# Side-chain replacements in an antibody Fv modelled against a bacterial Fe2OG dioxygenase

Target, a bacterial Fe2OG dioxygenase domain-containing protein (possibly a single domain of it): MYYLMGISLEEKIKKNFNLENSFDQVIINEYEPGQGISNHIDCVSCFEDIIISVSLLSSCVMQFSKDREQQEILLQPRSLLLLSGEARYHWKHGIKAVKNDKWSDTIIPRKRRISITFRKIKE

Starting antibody Fv: VH: EVQLQQSGPELVKPGASVKMSCKASGYTFTKHDMHWVKQKPGQGLEWIGFIVPKDGITKYNEKFKGKATLTSDKSSSTAYMELSSLTSKDSAVYYCARLVPFSSGNSYWGQGTTLTVSS VL: DVLMTQTPLSLPVSLGDQASISCRSSQSLFNGDGFYSLEWYLQKPGQSPKLLIYKASNRASGVPDRFSGSGSGTDFTLKISRVEAEDLGVYYCFQDYDFPFTFGGGTKLEIK

This is the structural model for those sequences.
């Protein structure tokens, strides 16, 4: 972070992904080991098409599901997840309420994790 | 003021297709998803699906996959629904609707398009 | 699918009466942003549905104070404190919590 050119996190995201509009909602969530969020799709009528989540401090596995399909992504610290298109509207996403993740036959203990989520509110 | 103006009534034969329209005004068309709802005569409401006009992404109720096709035209601020392989079970009033946003206190519905499928 | 069960199916009233309509969902409608994804609509004869209540308890713009929504989890209620002639029609609850989005079966409010 302090090696950045003084550009706010939001502005850096907009530059790196050529986004037209500002986000106007920022949610900061803290997760302790054993905490998660049920699989869901963010409100279609509430928020615009692009949702960004930045992971800090530790990793977790995020679940994605669509019909009978399931996929997993390891969200590493200092990583950015952009949800758009099919991922925004067709795939539910969530985090299991567990104290350990299984990833590539490795057990990864959960630690305190911070997420920063950016959304544009529909008015 | 926000308005959704739907195309007029349709009388068609079984097996045909029909494409109805929903013209939006009073807001930025590409900033809101557009939903479609079916209502058979004297019956309740059934959600068909939605389209995101900005990029054309659609989501359908499984019951209407293969029956309904949603499209939109950003330049005319118009959403479309095509219904294919029509049978008498498709006879209904069809609404377009802009659902309640996060902080707004209202939704907006078109006046409905009556479809009659008759041999 | 989230099943939305409305009761009663028909509600005969006299003008000035209080009316109460129930909607029960097959799963909780509480979303991650801290509200219930439940709406109430009124459809008058020959008209499109009109929003009355959103987020379970918030009145839409222009909706009279005699309409109120309440409930939590899976059980929701719409109340009309003093029914007027313009309130007659069919009431629907609606959820946009999970796909497919679903309506209740409707409650017809009619004069005795």
């Amino acid at each position: 972070m302090y090696y950045l050119m003084g550009i706010s996190l939001e502005e850096k995201i907009k530059k790196n992904f050529n986004l037209e509009n500002s986000f106007d909602q920022v949610i900061i969530n803290e997760y302790e080991p054993g905490q998660g969020i049920s699989n869901h799709i963010d409100c279609v009528s509430c928020f615009e098409d692009i949702i960004i989540s930045v992971s800090l401090l530790s990793s977790c596995v995020m679940q994605f599901s669509k019909d009978r399909e399931q996929q997993e992504i390891l969200l590493q610290p200092r990583s950015l997840l952009l949800l758009s298109g099919e991922a925004r509207y067709h795939w539910k996403h969530g985090i299991k309420a567990v104290k350990n993740d299984k990833w590539s036959d490795t057990i990864i203990p959960r630690k305190r994790r911070i997420s920063i989520t950016f959304r544009k509110i529909k008015e | 003021e926000v308005q959704l103006q739907q195309s007029g009534p349709e009388l068609v034969k079984p097996g045909a297709s029909v494409k109805m329209s929903c013209k939006a005004s009073g807001y930025t068309f590409t900033k809101h998803d557009m939903h479609w709802v079916k209502q058979k005569p004297g019956q309740g409401l059934e959600w068909i699906g939605f389209i995101v006009p900005k990029d054309g992404i659609t989501k359908y109720n499984e019951k209407f996959k293969g029956k309904a096709t949603l499209t939109s035209d950003k330049s005319s601020s118009t959403a479309y629904m095509e219904l294919s392989s029509l049978t008498s079970k498709d006879s209904a009033v069809y609404y377009c609707a802009r659902l309640v946003p996060f902080s707004s206190g209202n939704s907006y519905w078109g006046q409905g398009t009556t479809l009659t499928v008759s041999s | 699918d989230v099943l939305m069960t409305q009761t009663p199916l028909s509600l005969p009233v006299s003008l000035g009466d209080q009316a109460s309509i129930s909607c029960r969902s097959s799963q909780s409608l509480f979303n991650g942003d801290g509200f219930y994804s439940l709406e109430w609509y009124l459809q008058k004869p020959g008209q499109s549905p009109k929003l009355l209540i959103y987020k379970a308890s918030n009145r839409a713009s222009g909706v009279p104070d005699r309409f109120s929504g309440s409930g939590s989890g899976t059980d929701f209620t719409l109340k009309i404190s003093r029914v007027e002639a313009e309130d007659l029609g069919v009431y629907y609850c609606f959820q946009d919590y999970d796909f497919p989005f679903t309506f209740g079966g409707g409650t017809k409010l009619e004069i005795k």

Heavy- and light-chain residues carry the prefixes H: and L:, and target residues carry none. Numbering is sequential along each chain and follows no antibody scheme. All structures and binding effects described here were computed, and none is an experimental result.

The site consisted mostly of loops, notably the stretch from Ile41 to Asp49 and the C-terminal tail from Ile121 to Glu123, together with helical Tyr89 and His90. In the starting model, CDR-H2 covered Tyr89, CDR-H3 lay against Ser45, Cys46, Phe47 and the tail, and L:Phe99 contacted Ile41 and Val44. Salt bridges joined H:Asp33 to Lys122, H:Lys54 to Asp49, L:Asp33 to Arg119 and L:Asp98 to Lys92. Each round was built on the working design, the best up to that point, and compared with it.

## 1. H:D33S/H:S103K

H:D33S/H:S103K underperformed the starting design in silico and was discarded. In CDR-H1, H:Asp33 had rested against Val44 and formed a salt bridge with Lys122, whereas the neutral serine only grazed them. In CDR-H3, H:Lys103 gained contact with Ile121, a backbone hydrogen bond with Lys122 and a salt bridge with Glu123. These gains apparently did not make up for the lost carboxylate.

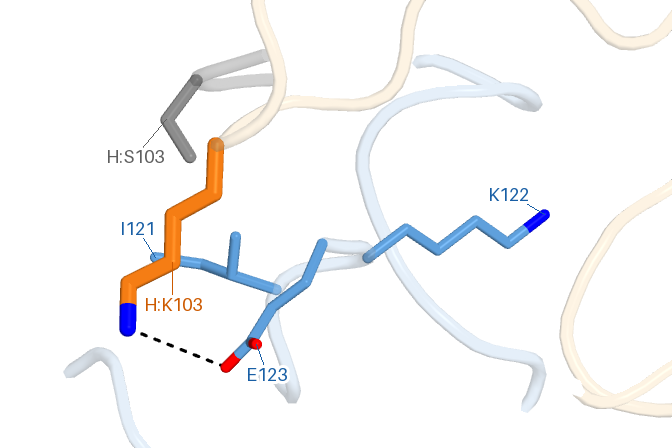
H:S103K beside Ile121, Lys122 and Glu123, with the old side chain in gray, the new one in orange and target residues in blue. The close-ups each come from a single predicted structure, whose polar contacts are dashed; the text follows the consensus of the predictions, so the two can differ.

## 2. L:D96N/L:F101Y

With L:D96N/L:F101Y, the modelled interaction became stronger, and the variant became the working design. Both positions lie in CDR-L3. L:Asn96 was in marginal contact with Ser45, as the aspartate had been, and L:Tyr101 just reached Val44, where phenylalanine had made no stable contact. H:Lys59 lost its contact with His90. These small shifts did not explain the improvement.

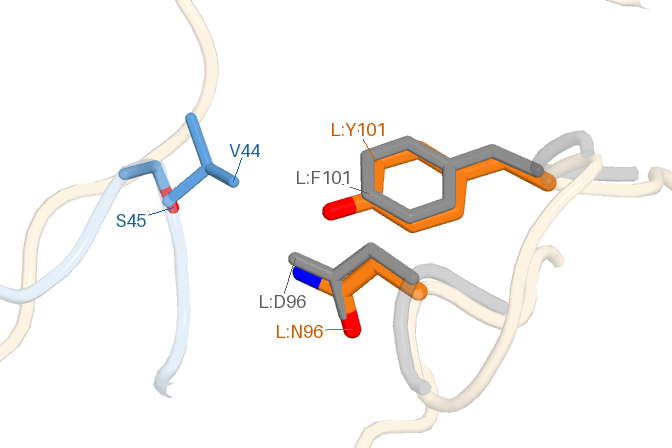
L:D96N and L:F101Y with target residues Val44 and Ser45.

## 3. H:F102G/L:F35Y

H:F102G/L:F35Y outperformed the working design in silico and replaced it. H:Phe102 had lain against Cys46, Phe47 and Ile121. Glycine gave up that packing but formed main-chain hydrogen bonds with Cys46 and Lys122, and neighboring H:Ser103 also bonded to the Lys122 backbone. In CDR-L1, L:Tyr35 added a slight contact with Cys43 to the one with Cys46, while L:Asp33 lost contact with Phe47. Removing the ring may have let CDR-H3 pair with the target's main chain, although the tyrosine could also have contributed.

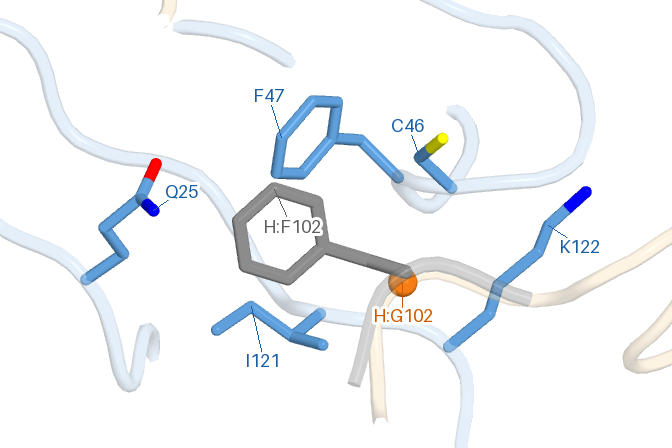
H:F102G with Cys46, Phe47, Ile121 and Lys122 of the target.

## 4. H:P101G/L:G32V

The modelled interaction grew stronger with H:P101G/L:G32V, and both replacements were carried forward. In CDR-L1, L:Gly32 had made no lasting contact, whereas valine supplied a nonpolar side chain that met Ile37 and His40. In CDR-H3, glycine reduced the proline's packing against Lys122 and Glu123 to light contact. H:His32 now lay against Glu123, and H:Gly102 lost its bond to Cys46. Either the new light-chain contact or a more flexible CDR-H3 could have accounted for the gain.

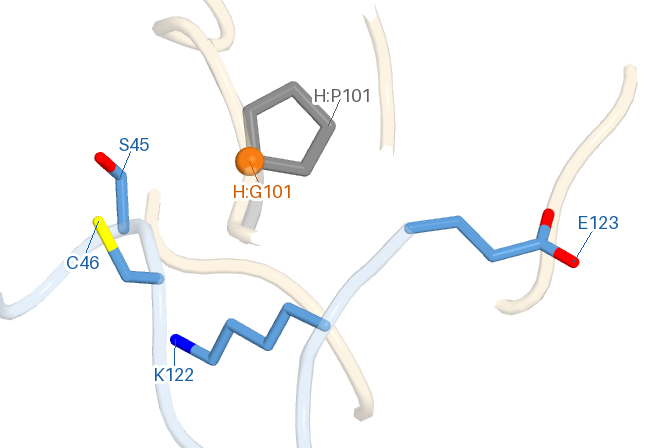
H:P101G near Ser45, Cys46, Lys122 and Glu123.

## 5. L:F99P/L:Y101H

L:F99P/L:Y101H made the modelled interaction much weaker and was rejected. Proline at L:99 still met Ile41 and added a backbone hydrogen bond to Lys92, but L:His101 lost the tyrosine's slight contact with Val44. L:Val32 left Ile37 and His40, H:Lys59 reached Ile41, and both H:Glu62 and H:Lys65 came close to Asp67. Such scattered changes suggested that the Fv had shifted after losing aromatic bulk in CDR-L3.

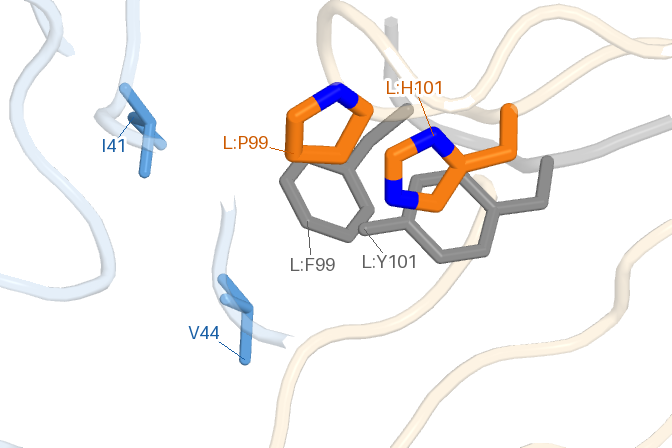
L:F99P and L:Y101H with Ile41 and Val44 of the target.

## 6. H:F50R/H:V52T

H:F50R/H:V52T underperformed by a wide margin in silico and was dropped. In CDR-H2, H:Phe50 had contacted Val44 and Tyr89, with H:Val52 also against Tyr89. The variant could not be placed reliably on the target, so its contacts were unknown. Putting charged and polar groups on this largely nonpolar patch was a plausible cause.

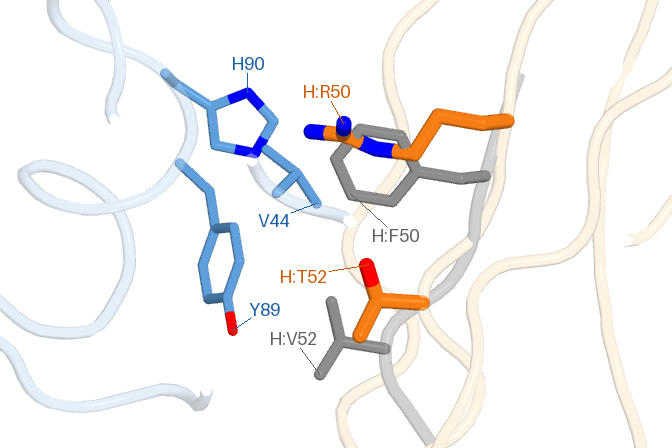
H:F50R and H:V52T shown with Val44, Tyr89 and His90.

## 7. H:G102M/L:V32L

After H:G102M/L:V32L, the modelled interaction was weaker, and the working design was retained. Methionine restored side-chain contact with Cys46, Phe47 and Ile121, but the backbone bonds from H:102 and H:Ser103 to Lys122 disappeared, as did the contact between H:His32 and Glu123. L:Leu32 met Ile37 and His40 as valine had. The added packing may not have repaid the lost main-chain pairing, though a cost from the leucine could not be excluded.

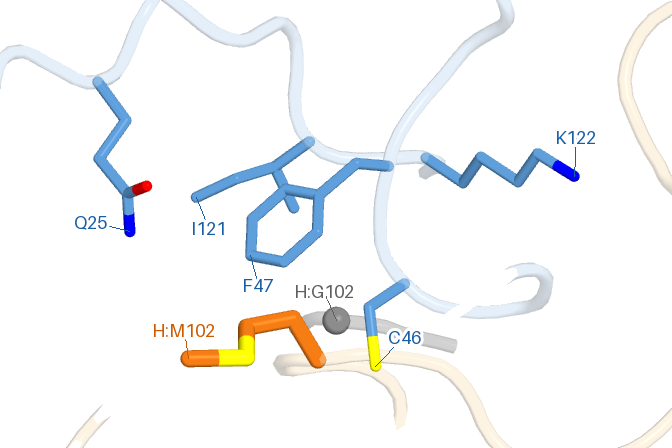
H:G102M among Cys46, Phe47, Ile121 and Lys122.

## 8. L:D33P/L:D98Q

L:D33P/L:D98Q gave a far weaker modelled interaction and was not kept. Proline in CDR-L1 abolished the salt bridge with Arg119, and glutamine in CDR-L3 reduced the one with Lys92 to a glancing contact. L:Val32 also lost Ile37, and H:Val100 lost its backbone bond to Ser45. The aspartates probably held the light chain against these basic strand residues, but proline may also have distorted its loop.

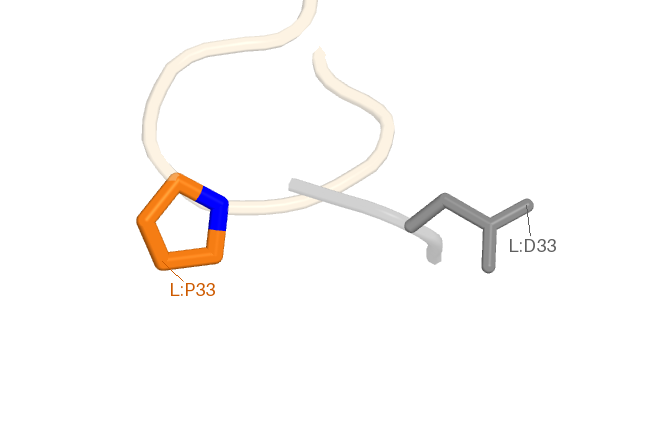
L:D33P, with the old binder laid onto the new pose and no target residue close enough to be drawn.

## 9. H:D33E/H:G102L

H:D33E/H:G102L performed about as well in silico as the working design, which stayed in place. Glutamate preserved the aspartate's contacts with Val44 and Ser45 and its salt bridge with Lys122. H:Leu102, like methionine, contacted Cys46, Phe47 and Ile121 at the expense of the main-chain bonds to Lys122. H:His32 and H:Lys59 gained hydrogen bonds to the backbones of Glu123 and Tyr89, respectively. Losing the main-chain pairing was thus tolerable in this combination, perhaps because the new contacts offset it.

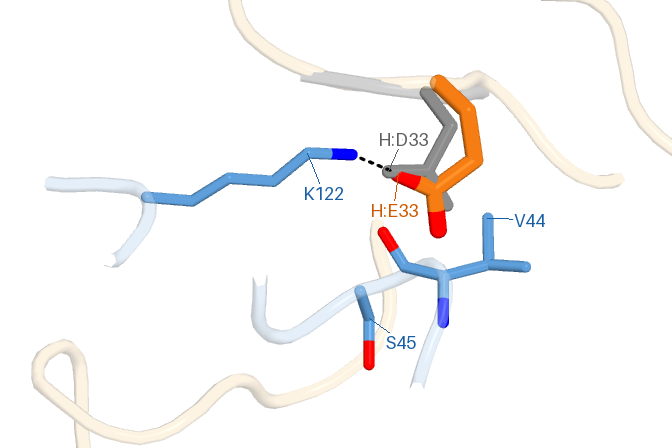
H:D33E beside Val44, Ser45 and Lys122.

## 10. H:D33P/L:V32A

The modelled interaction became much weaker with H:D33P/L:V32A, and the pair was discarded. H:Pro33 touched Val44 and Lys122 but could not form the salt bridge, while L:Ala32 still reached Ile37 and His40. Hydrogen bonds rearranged, with H:Lys31 gaining one to Lys122 and H:Gly102 replacing H:Val100 as a partner of Ser45. Together with rounds 1 and 9, this pointed to a need for negative charge at H:33.

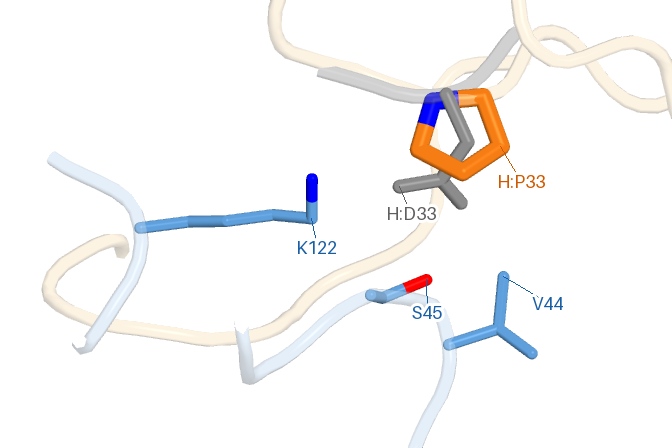
H:D33P with target residues Val44, Ser45 and Lys122.

## 11. H:V52Y/H:L99D

H:V52Y/H:L99D underperformed in silico and was set aside. The larger H:Tyr52 kept the contact with Tyr89 and extended to Asp49. At the base of CDR-H3, H:Asp99 only brushed Ser45, as leucine had. H:Asp33 and H:His35 gained hydrogen bonds to Ser45, but H:Gly102 and H:Ser103 lost theirs to Lys122. Either the added bulk or the new charge may have disturbed the seating of CDR-H3.

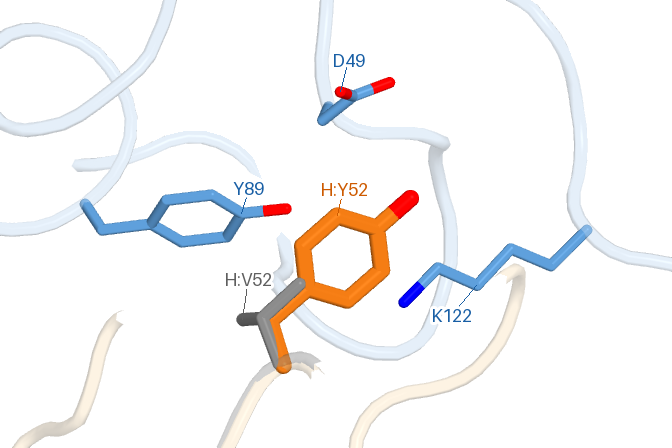
H:V52Y with Asp49, Tyr89 and Lys122 of the target.

## 12. H:G102P/L:F99V

A much weaker modelled interaction followed H:G102P/L:F99V, so neither replacement was adopted. H:Pro102, which has no amide hydrogen, contacted Cys46 and Ile121, and the main-chain bonds to Lys122 were lost. L:Val99 gave up the phenylalanine's packing with Ile41 and made a backbone bond to Lys92. H:Glu62 and H:Lys65 again approached Asp67, as in round 5, suggesting a similar shift when the L:99 ring was removed.

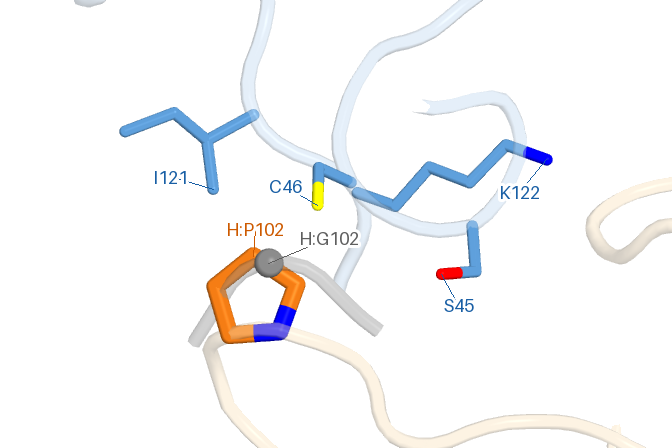
H:G102P near Ser45, Cys46, Ile121 and Lys122.

## 13. H:D33F/H:L99Y

H:D33F/H:L99Y underperformed severely in silico and was rejected. No trustworthy binding geometry emerged, so new contacts could not be assigned. Phenylalanine removed the charge that had paired with Lys122, and the two rings may have crowded Val44 and Ser45, where aspartate and leucine had fitted.

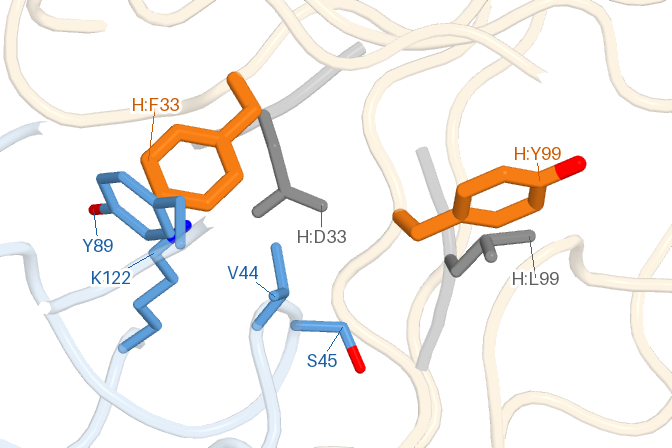
H:D33F and H:L99Y shown with Val44, Ser45, Tyr89 and Lys122.

## 14. H:S104R/L:V32W

With H:S104R/L:V32W, the modelled interaction was essentially unchanged, and the working design stood. In CDR-H3, H:Arg104 lay against Glu123, which serine had only skimmed, but formed no salt bridge. L:Trp32 kept Ile37 and His40 and added hydrogen bonding to the side chain and backbone of Ser38, while L:Asp33 regained Phe47. Both positions appeared to have room for large residues, but the extra contacts brought no predicted benefit.

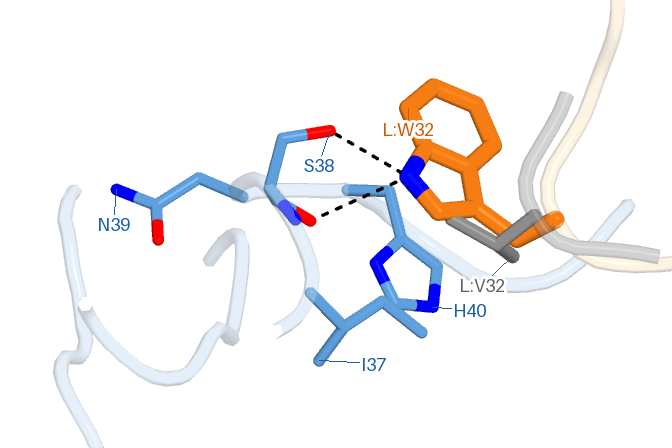
L:V32W alongside Ile37, Ser38, Asn39 and His40.

## 15. H:T58S/L:Y35H

H:T58S/L:Y35H roughly matched the working design in silico and was not carried forward. In CDR-H2, position 58 bonded to His90 through its backbone, an interaction that serine preserved. L:His35 lost the tyrosine's faint contacts with Cys43 and Cys46, which apparently contributed little.

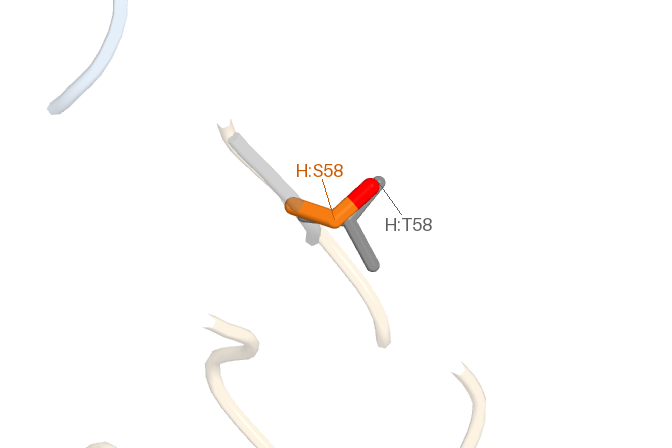
H:T58S, with no target residue near enough to be drawn.

## 16. H:R98K/L:F99V

H:R98K/L:F99V left the modelled interaction far weaker and was discarded. At the base of CDR-H3, lysine lost the arginine's marginal contact with Glu123. L:Val99 again exchanged packing with Ile41 for a backbone bond to Lys92. H:Val100 lost its bond to Ser45, and H:Gly102 switched from Lys122 to Ser45. Every variant lacking L:Phe99 had fared much worse, which implicated that ring, although it was never replaced alone.

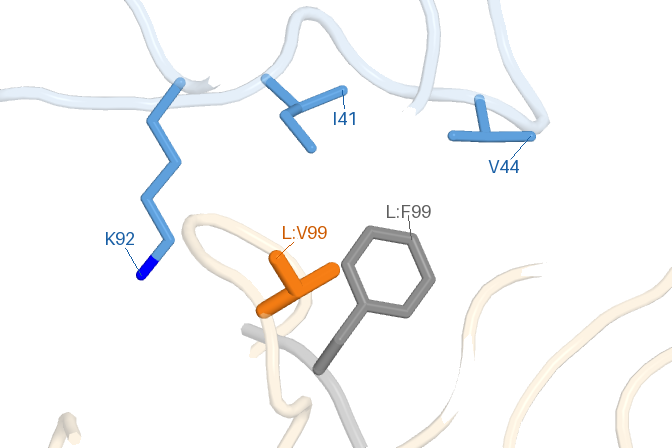
L:F99V with Ile41, Val44 and Lys92 of the target.

## Final design and what the predictions favored

The best design was the one reached in round 4: VH: EVQLQQSGPELVKPGASVKMSCKASGYTFTKHDMHWVKQKPGQGLEWIGFIVPKDGITKYNEKFKGKATLTSDKSSSTAYMELSSLTSKDSAVYYCARLVGGSSGNSYWGQGTTLTVSS VL: DVLMTQTPLSLPVSLGDQASISCRSSQSLFNVDGYYSLEWYLQKPGQSPKLLIYKASNRASGVPDRFSGSGSGTDFTLKISRVEAEDLGVYYCFQNYDFPYTFGGGTKLEIK

It carried H:P101G/H:F102G and L:G32V/L:F35Y/L:D96N/L:F101Y. Its interface was predicted with confidence, and it far outperformed the starting Fv in silico.

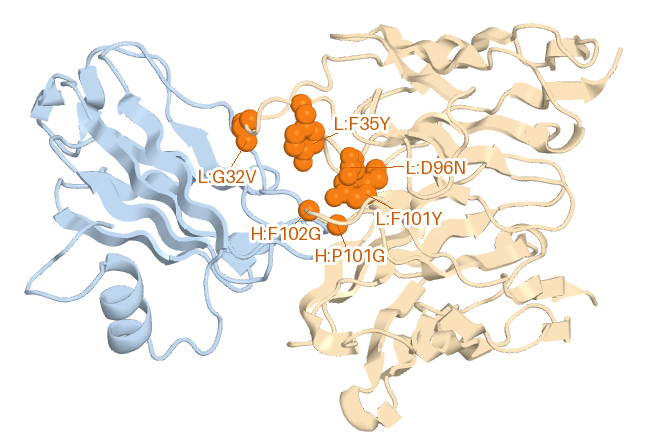
The final complex, with the target in pale blue, the binder in pale orange and side chains that differ from the start as orange spheres.

Because replacements were always made in pairs, preferences at single positions remained inferences. The predictions favored an acidic residue at H:33, either aspartate or glutamate, opposite Lys122, and retention of L:Asp33 and L:Asp98 opposite Arg119 and Lys92. They also favored nonpolar cover from H:Phe50 and H:Val52 over Val44 and Tyr89, and from L:Phe99 against Ile41.

In CDR-H3, glycines at H:101 and H:102 accompanied main-chain pairing with Lys122, although leucine at H:102 was tolerated alongside H:Glu33. At L:32, valine reached Ile37 and His40, and larger residues offered no evident advantage. Conservative changes at H:58 and L:35 were accepted.

The predictions argued against neutralizing the salt-bridging aspartates, shrinking L:Phe99, making the CDR-H2 patch polar, or placing charge or a ring at H:99. Every variant that introduced a proline was modelled to bind much more weakly, and extra contacts alone did not reliably improve the predicted interaction.